Side-chain swaps in an antibody Fv modelled against a LytTR family regulator

The target is a LytTR family transcriptional regulator from Lacihabitans, possibly a single domain of it.

Target sequence: MALKNLHIIRNIELDPEDILMFESDVNYSLIWLQNGRKLTVAKTLKQISEIVKDAPFVRVNRQVMLNAFHVKCLGDNTNKQTVELNNGVKITFSRRRAADAQNYIQKYLIN

Starting Fv, with VH and VL each numbered sequentially: VH: DVQLQESGPGLVKPSQSLSLTCSVTGYSVTKYVRDSWIRQFPGNKLEWMGYIRLSGSTNFNPSLKSRFSITRDTSKNQFFLKLNSVTTEDTATYYCTRTDFTPRYRTFWGQGTSVTVSS VL: DIQLTQTTSSLSASLGDRVTISCRASQDILFFLNWYQQKPDGTVKLLIYYADFLQSGVPSRFTASGSGRDYSLAISNLEQEDIATYFCQQKLSLPITFGGGTKLEIK

Here is the predicted structure of the unmutated complex.
Amino acid sequence: MALKNLHIIRNIELDPEDILMFESDVNYSLIWLQNGRKLTVAKTLKQISEIVKDAPFVRVNRQVMLNAFHVKCLGDNTNKQTVELNNGVKITFSRRRAADAQNYIQKYLIN
Amino acid sequence: DVQLQESGPGLVKPSQSLSLTCSVTGYSVTKYVRDSWIRQFPGNKLEWMGYIRLSGSTNFNPSLKSRFSITRDTSKNQFFLKLNSVTTEDTATYYCTRTDFTPRYRTFWGQGTSVTVSS
Amino acid sequence: DIQLTQTTSSLSASLGDRVTISCRASQDILFFLNWYQQKPDGTVKLLIYYADFLQSGVPSRFTASGSGRDYSLAISNLEQEDIATYFCQQKLSLPITFGGGTKLEIK
């Protein structure tokens, strides 16, 4: 995986390592930083996905594209359709994306 | 209990190349680390020289142009600085750092090594 | 390049005091600012990341705040071990840059 800085905000190169996930918010997207702080950008997840296509982001449902490097674990004893991030946030996979997204994320989990 | 230690010559003549080693101990390599060189000039000014990601992707300060490179030996948990064509303006204390982004943001610094460029 | 200015280069205070160290960026850096402590022996530690998050193992008397272009580090109840030079660092845009440092002395 060849990581490079991301040009999501005009004239600014974001470090992919700092980004936990992207979340759709109507006409905007939220950039969740590793510490839970959020930045708002006037781009859709589709637009962002083109910018970040070479970094380890994966769409997990209609609203969320997460950074596989910040995943703590897949599922739990009560819900195997979830992913937990290192900050404790839990996201539910869409049914259609679950298998592919889980396989993608599995490549980045640390044993 | 992560420790970084710089090593290399303390004195280099102008026009020669400076080579330094950073040795990292007490730490398992993770997939999401970034190794950097930072130098501090006389008079206290800090300058970021560049970093290398575990993937091998690099970014360098444009002020160093093509004089500077970073390489890594992951089997020995070491990374290296090479600075070509040094002048007295390269006299500084050189620090290596490692930044780990998972599970939490953490940055570890070496103790620094003094390098003088002099005839 | 993003310039960081620490207008106070040297600061003297007494044990038990509260001090504030300022850092102003040449543009909005969107909370991508770290604070470092450099002890007199040259050892450097990360104190604060992402503008106001305290690094593990750092005493709670260290706090930080800011947004946009203006950021600050506050140290309350000063102790002898706080004798150091404090640097801000932005990581929003390459090249990564540092402030000029603020040297804290305790009298």

All structures here are predicted, and the binding outcomes are computed from them rather than measured.

The first design puts leucine in place of VH Phe101, a CDR-H3 residue that packs on target Glu17 and hydrogen-bonds through its backbone to Gln34. The predicted outcome is a large loss of binding. The variant cannot be placed reliably on the target, which suggests that the broad aromatic ring provides support that leucine cannot. Phe101 stays.

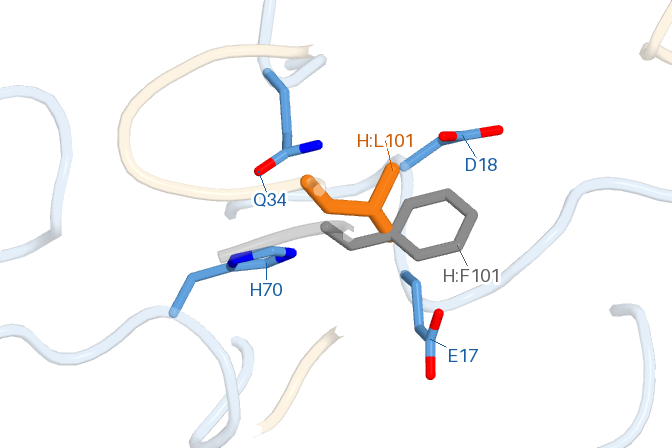
Leucine in place of VH Phe101, with the old side chain gray, the new one orange and target Glu17, Asp18, Gln34 and His70 blue. In every panel, a dashed line is a polar contact in that particular model; a bond that most other predictions lack is treated as absent in the text.

Asparagine is next tried in place of VL Ser93, which has no consistent target contact in CDR-L3. With this swap, the modelled association seems to improve. Asn93 hydrogen-bonds to the backbone of target Asn11 and Glu13, so the longer amide probably reaches a loop that serine could not. This design becomes the parent sequence.

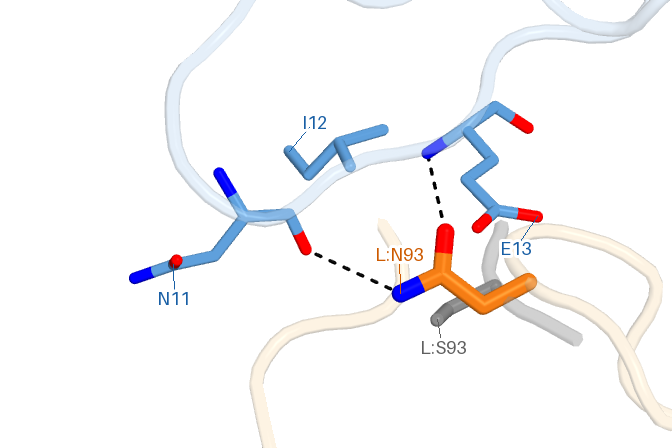
Asparagine in place of VL Ser93, with target Asn11, Ile12 and Glu13.

In CDR-L2, serine goes in place of VL Phe53, which packs on target Asn35. Once it is introduced, the predicted interaction strengthens. Ser53 hydrogen-bonds to Asn35, whose polar amide is plausibly better matched by a hydroxyl than by a hydrophobic ring. The swap is carried forward.

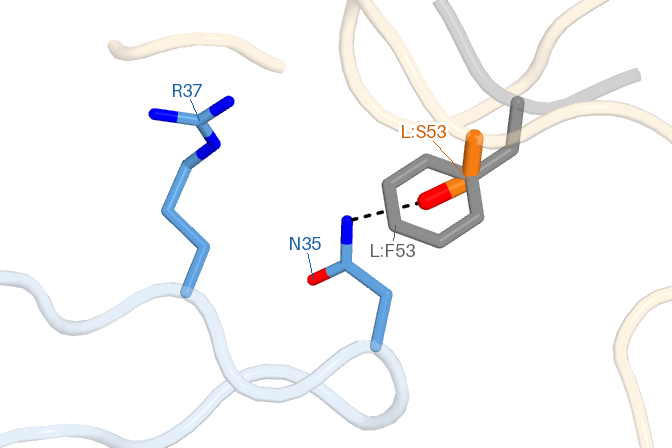
Serine in place of VL Phe53, with target Asn35 and Arg37.

The next design combines valine in place of VH Tyr32, which packs on target Phe69 from CDR-H1, with arginine in place of VL Ile96, a CDR-L3 residue with no regular contact. For this variant, the interface is predicted to bind better. Val32 packs on both Glu17 and Phe69, while Arg96 forms a salt bridge with target Asp15 and VL Lys91 loses its own to that residue. Either the packing or the new charge pairing could be responsible, and both swaps enter the parent sequence.

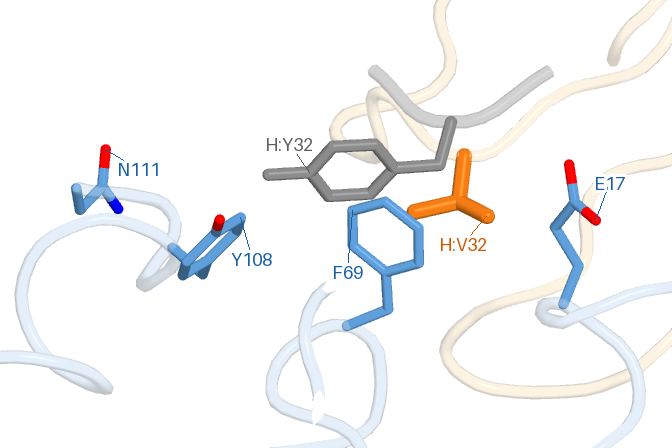
Valine in place of VH Tyr32, with target Glu17, Phe69, Tyr108 and Asn111.

Glutamate is then placed at VL Tyr50, a CDR-L2 residue that hydrogen-bonds to target Asp18 and packs on Asp18, Leu33, Gln34 and Asn35. The computed outcome is a severe loss of binding, and the swap is dropped. Glu50 hydrogen-bonds to the backbone of Gln34 and Asn35 but no longer touches Asp18, and VH Phe101 and Thr102 lose their packing on target Glu17 and His70. Trading a largely nonpolar side chain for a negative charge near Asp18 is a likely cause.

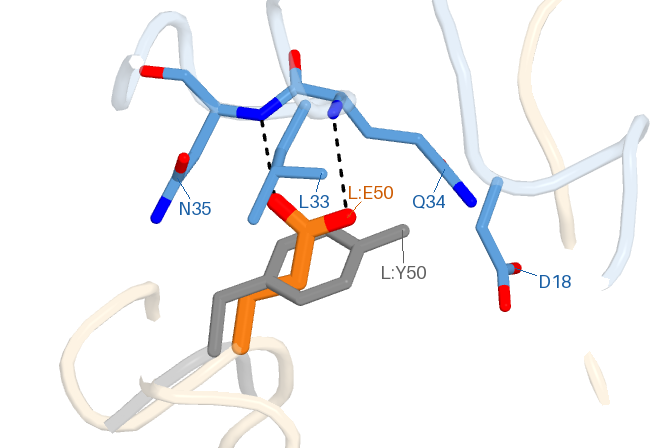
Glutamate in place of VL Tyr50, with target Asp18, Leu33, Gln34 and Asn35.

Another design has leucine in place of VH Thr102, which packs on target His70 from CDR-H3. With leucine, the modelled association seems to deteriorate. Leu102 still packs on His70, though VH Tyr105 loses contact with target Gln34. The larger side chain may disturb the loop, but the contacts give no clear explanation. Threonine is retained.

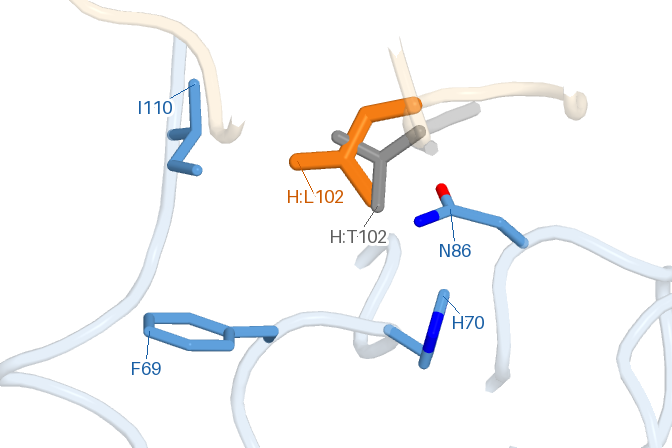
Leucine in place of VH Thr102, with target Phe69, His70, Asn86 and Ile110.

Two CDR-L3 swaps follow together: arginine in place of VL Lys91, which forms a salt bridge with target Asp18, and aspartate in place of VL Leu94, which only grazes Asn5 and Glu13. Once they are introduced, the predicted interaction persists essentially unaltered. Arg91 bridges both Asp15 and Asp18, but VH Arg53 loses its salt bridge with Asp15, and Asp94 makes little contact. The pair may simply redistribute charge pairing, and neither swap is kept.

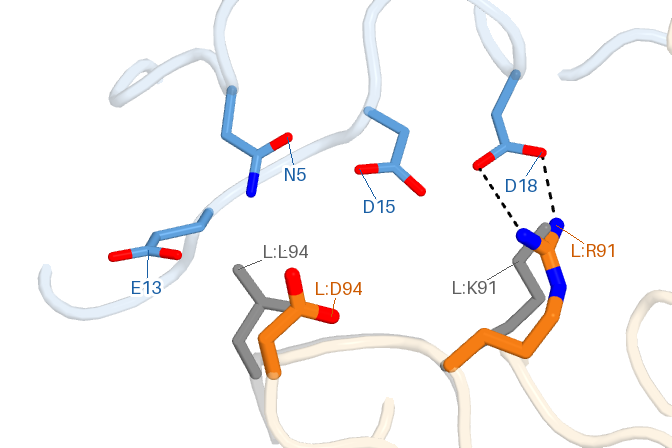
Arginine in place of VL Lys91 and aspartate in place of VL Leu94, with target Asn5, Glu13, Asp15 and Asp18.

In CDR-H2, histidine is tried in place of VH Tyr51, which hydrogen-bonds to target Asp15. For this variant, the modelled interface binds worse. His51 finds no lasting partner, VH Arg53 loses its hydrogen bond to the backbone of target Leu3, and VL Leu30 leaves target Leu39. The shorter ring probably cannot put a polar group where the tyrosine hydroxyl sits. The parent sequence is unchanged.

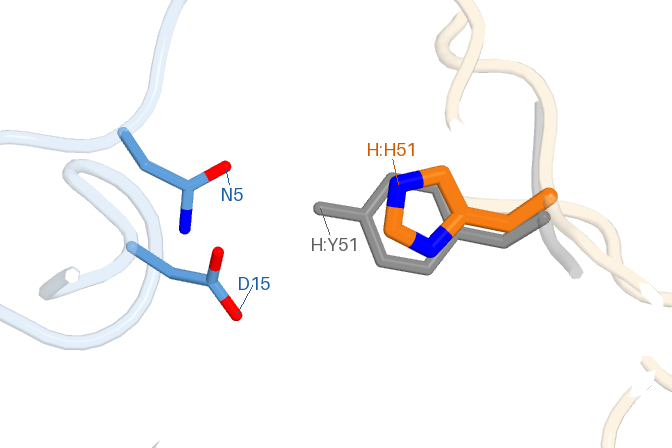
Histidine in place of VH Tyr51, with target Asn5 and Asp15.

Lysine in place of VH Tyr51 alters the same contact with target Asp15. The predicted outcome is a loss of binding. Lys51 does form a salt bridge with Asp15, yet packing is lost at VH Tyr105 and VL Leu30. Several basic side chains already surround Asp15, so another may add too little to replace a rigid ring and its hydroxyl. Tyrosine stays.

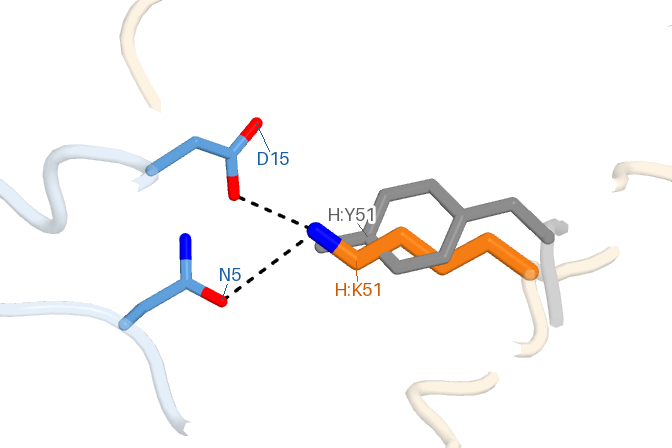
Lysine in place of VH Tyr51, with target Asn5 and Asp15.

The next design has histidine in place of VH Pro103, a CDR-H3 residue that packs on target Asn86. With this swap, the computed association seems to deteriorate. His103 hardly reaches Asn86, and VH Thr102 and Tyr105 lose their packing on target His70 and Gln34. Proline restricts the backbone and may hold this loop in shape. It is retained.

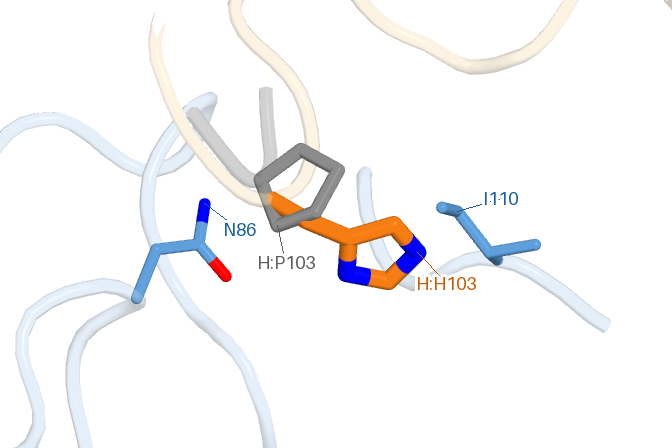
Histidine in place of VH Pro103, with target Asn86 and Ile110.

Phenylalanine in place of VH Tyr51 is then paired with leucine in place of VH Thr102, changing the residues that contact target Asp15 and His70, respectively. Once both are introduced, the predicted interaction weakens. Phe51 lacks the hydroxyl that bonded to Asp15 and merely brushes Asn5, while Leu102 still packs on His70 and VL Lys91 regains Asp15. Because Leu102 is unfavorable alone, the cost of removing the hydroxyl remains uncertain. Neither swap is kept.

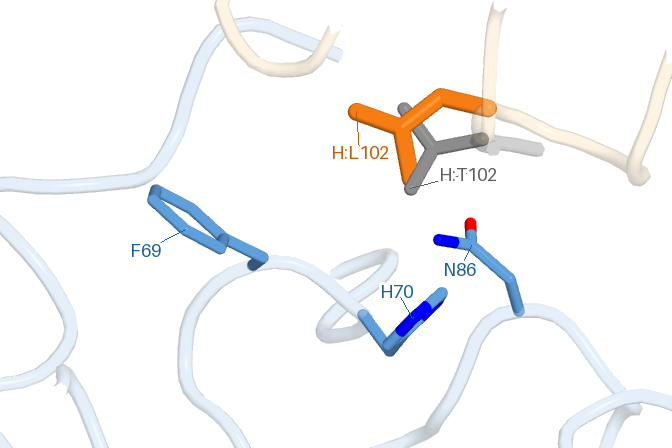
Leucine in place of VH Thr102 in the paired design, with target Phe69, His70 and Asn86.

In CDR-H1, phenylalanine goes in place of VH Arg34, which packs on target Asp15 and forms salt bridges with Asp15 and Glu17. For this variant, the interface is predicted to bind better. Phe34 packs on both acidic residues, VH Asn59 gains a hydrogen bond to target Asn5, and VL Leu94 packs on target Glu13. With VH Arg53 and VL Arg96 already supplying positive charge, a ring may be more useful here than another arginine. This design becomes the parent sequence.

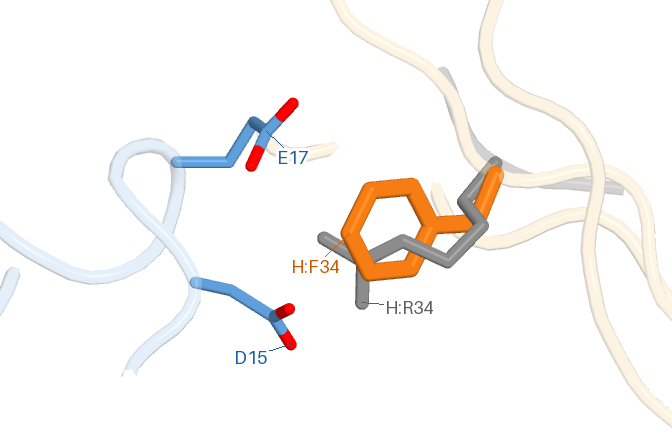
Phenylalanine in place of VH Arg34, with target Asp15 and Glu17.

Serine is next tried in place of VL Tyr50, which hydrogen-bonds to target Asp18 and packs on Asp18, Gln34 and Asn35. The computed outcome is a large loss of binding. Ser50 touches only Asn35, VL Ser53 loses its hydrogen bond to that residue, and VH Phe101 trades target Glu17 for His70. Serine is probably too small to fill the site and support its neighbors. The swap is discarded.

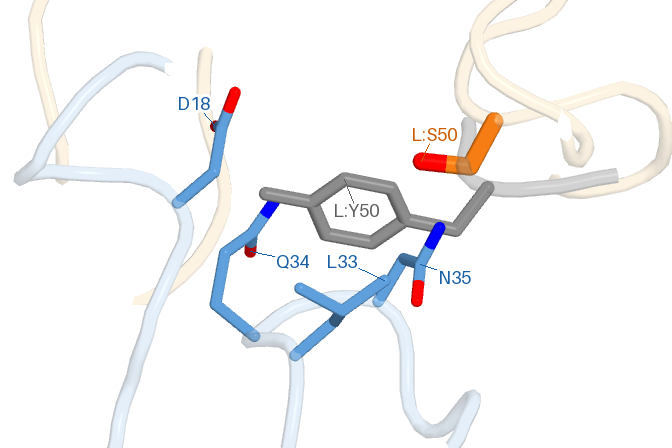
Serine in place of VL Tyr50, with target Asp18, Leu33, Gln34 and Asn35.

In CDR-L1, serine goes in place of VL Phe32, which packs on target Leu14, Asp18, Leu33 and Leu39. With this swap, the modelled association seems to deteriorate sharply. No dependable binding position emerges, as might be expected if the ring anchors the Fv on this leucine-rich patch. Phe32 stays.

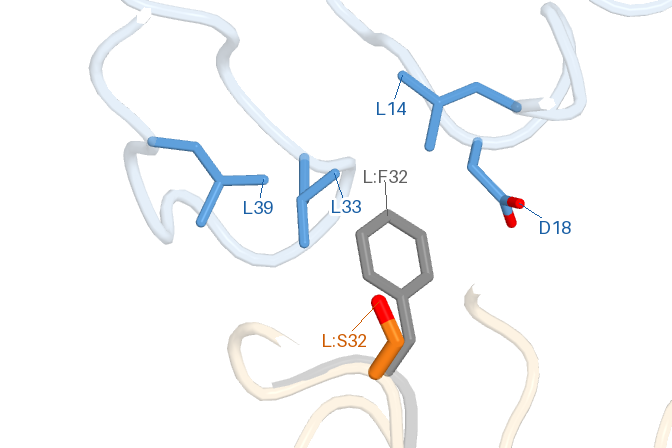
Serine in place of VL Phe32, laid onto the pose of the parent sequence, with target Leu14, Asp18, Leu33 and Leu39.

Leucine is then tried in place of VL Tyr50, again changing the contacts with target Asp18, Gln34 and Asn35. Once it is introduced, the predicted interaction remains about the same. Leu50 packs on Leu33 and Asn35 and bonds to Asn35 through its backbone, and VL Asp52 gains a hydrogen bond to Asn35. Taken with glutamate and serine, this suggests that uncharged bulk matters more here than the hydrogen bond to Asp18. The parent sequence keeps tyrosine.

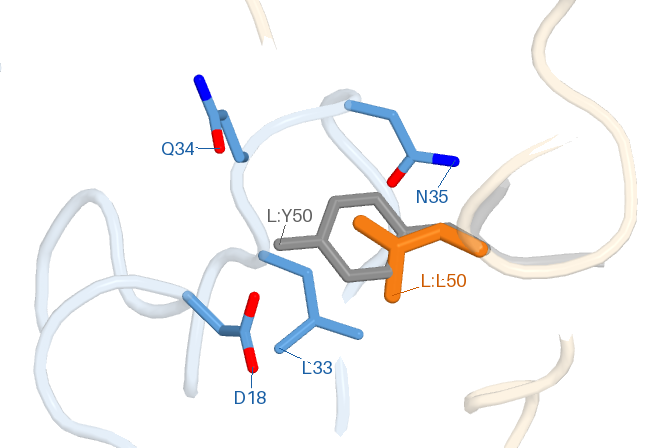
Leucine in place of VL Tyr50, with target Asp18, Leu33, Gln34 and Asn35.

The best design overall carries VH Val32 and Phe34 with VL Ser53, Asn93 and Arg96. It is predicted to bind far better than the starting Fv, and its interface is modelled with confidence.

Final sequence: VH: DVQLQESGPGLVKPSQSLSLTCSVTGYSVTKVVFDSWIRQFPGNKLEWMGYIRLSGSTNFNPSLKSRFSITRDTSKNQFFLKLNSVTTEDTATYYCTRTDFTPRYRTFWGQGTSVTVSS VL: DIQLTQTTSSLSASLGDRVTISCRASQDILFFLNWYQQKPDGTVKLLIYYADSLQSGVPSRFTASGSGRDYSLAISNLEQEDIATYFCQQKLNLPRTFGGGTKLEIK

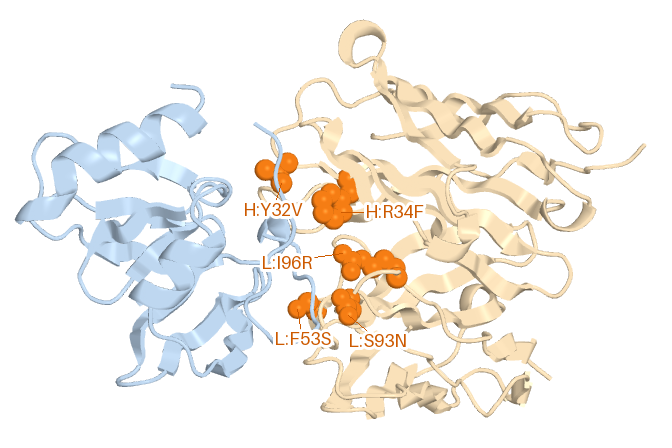
The whole final complex, with the target pale blue, the Fv pale orange and side chains that differ from the start as orange spheres.

Against this target, the predictions favor an aromatic ring at VL 32 on Leu14, Leu33 and Leu39, another at VH 101 against Glu17, and a bulky uncharged residue, tyrosine or leucine, at VL 50. In the best model, the acidic target residues Asp15, Glu17 and Asp18 are met by basic side chains at VH 53, VL 91 and VL 96. Further positive charge is not necessarily useful, since phenylalanine is preferred to arginine at VH 34 and tyrosine to lysine at VH 51. Hydrogen-bonding side chains suit the target loops, with asparagine at VL 93 for the backbone of Asn11 and Glu13, and serine at VL 53 for Asn35. Valine at VH 32 is supported only together with arginine at VL 96. The predictions argue against serine at VL 32, serine or glutamate at VL 50 and histidine at VH 51, and for keeping Phe101, Thr102 and Pro103 in CDR-H3.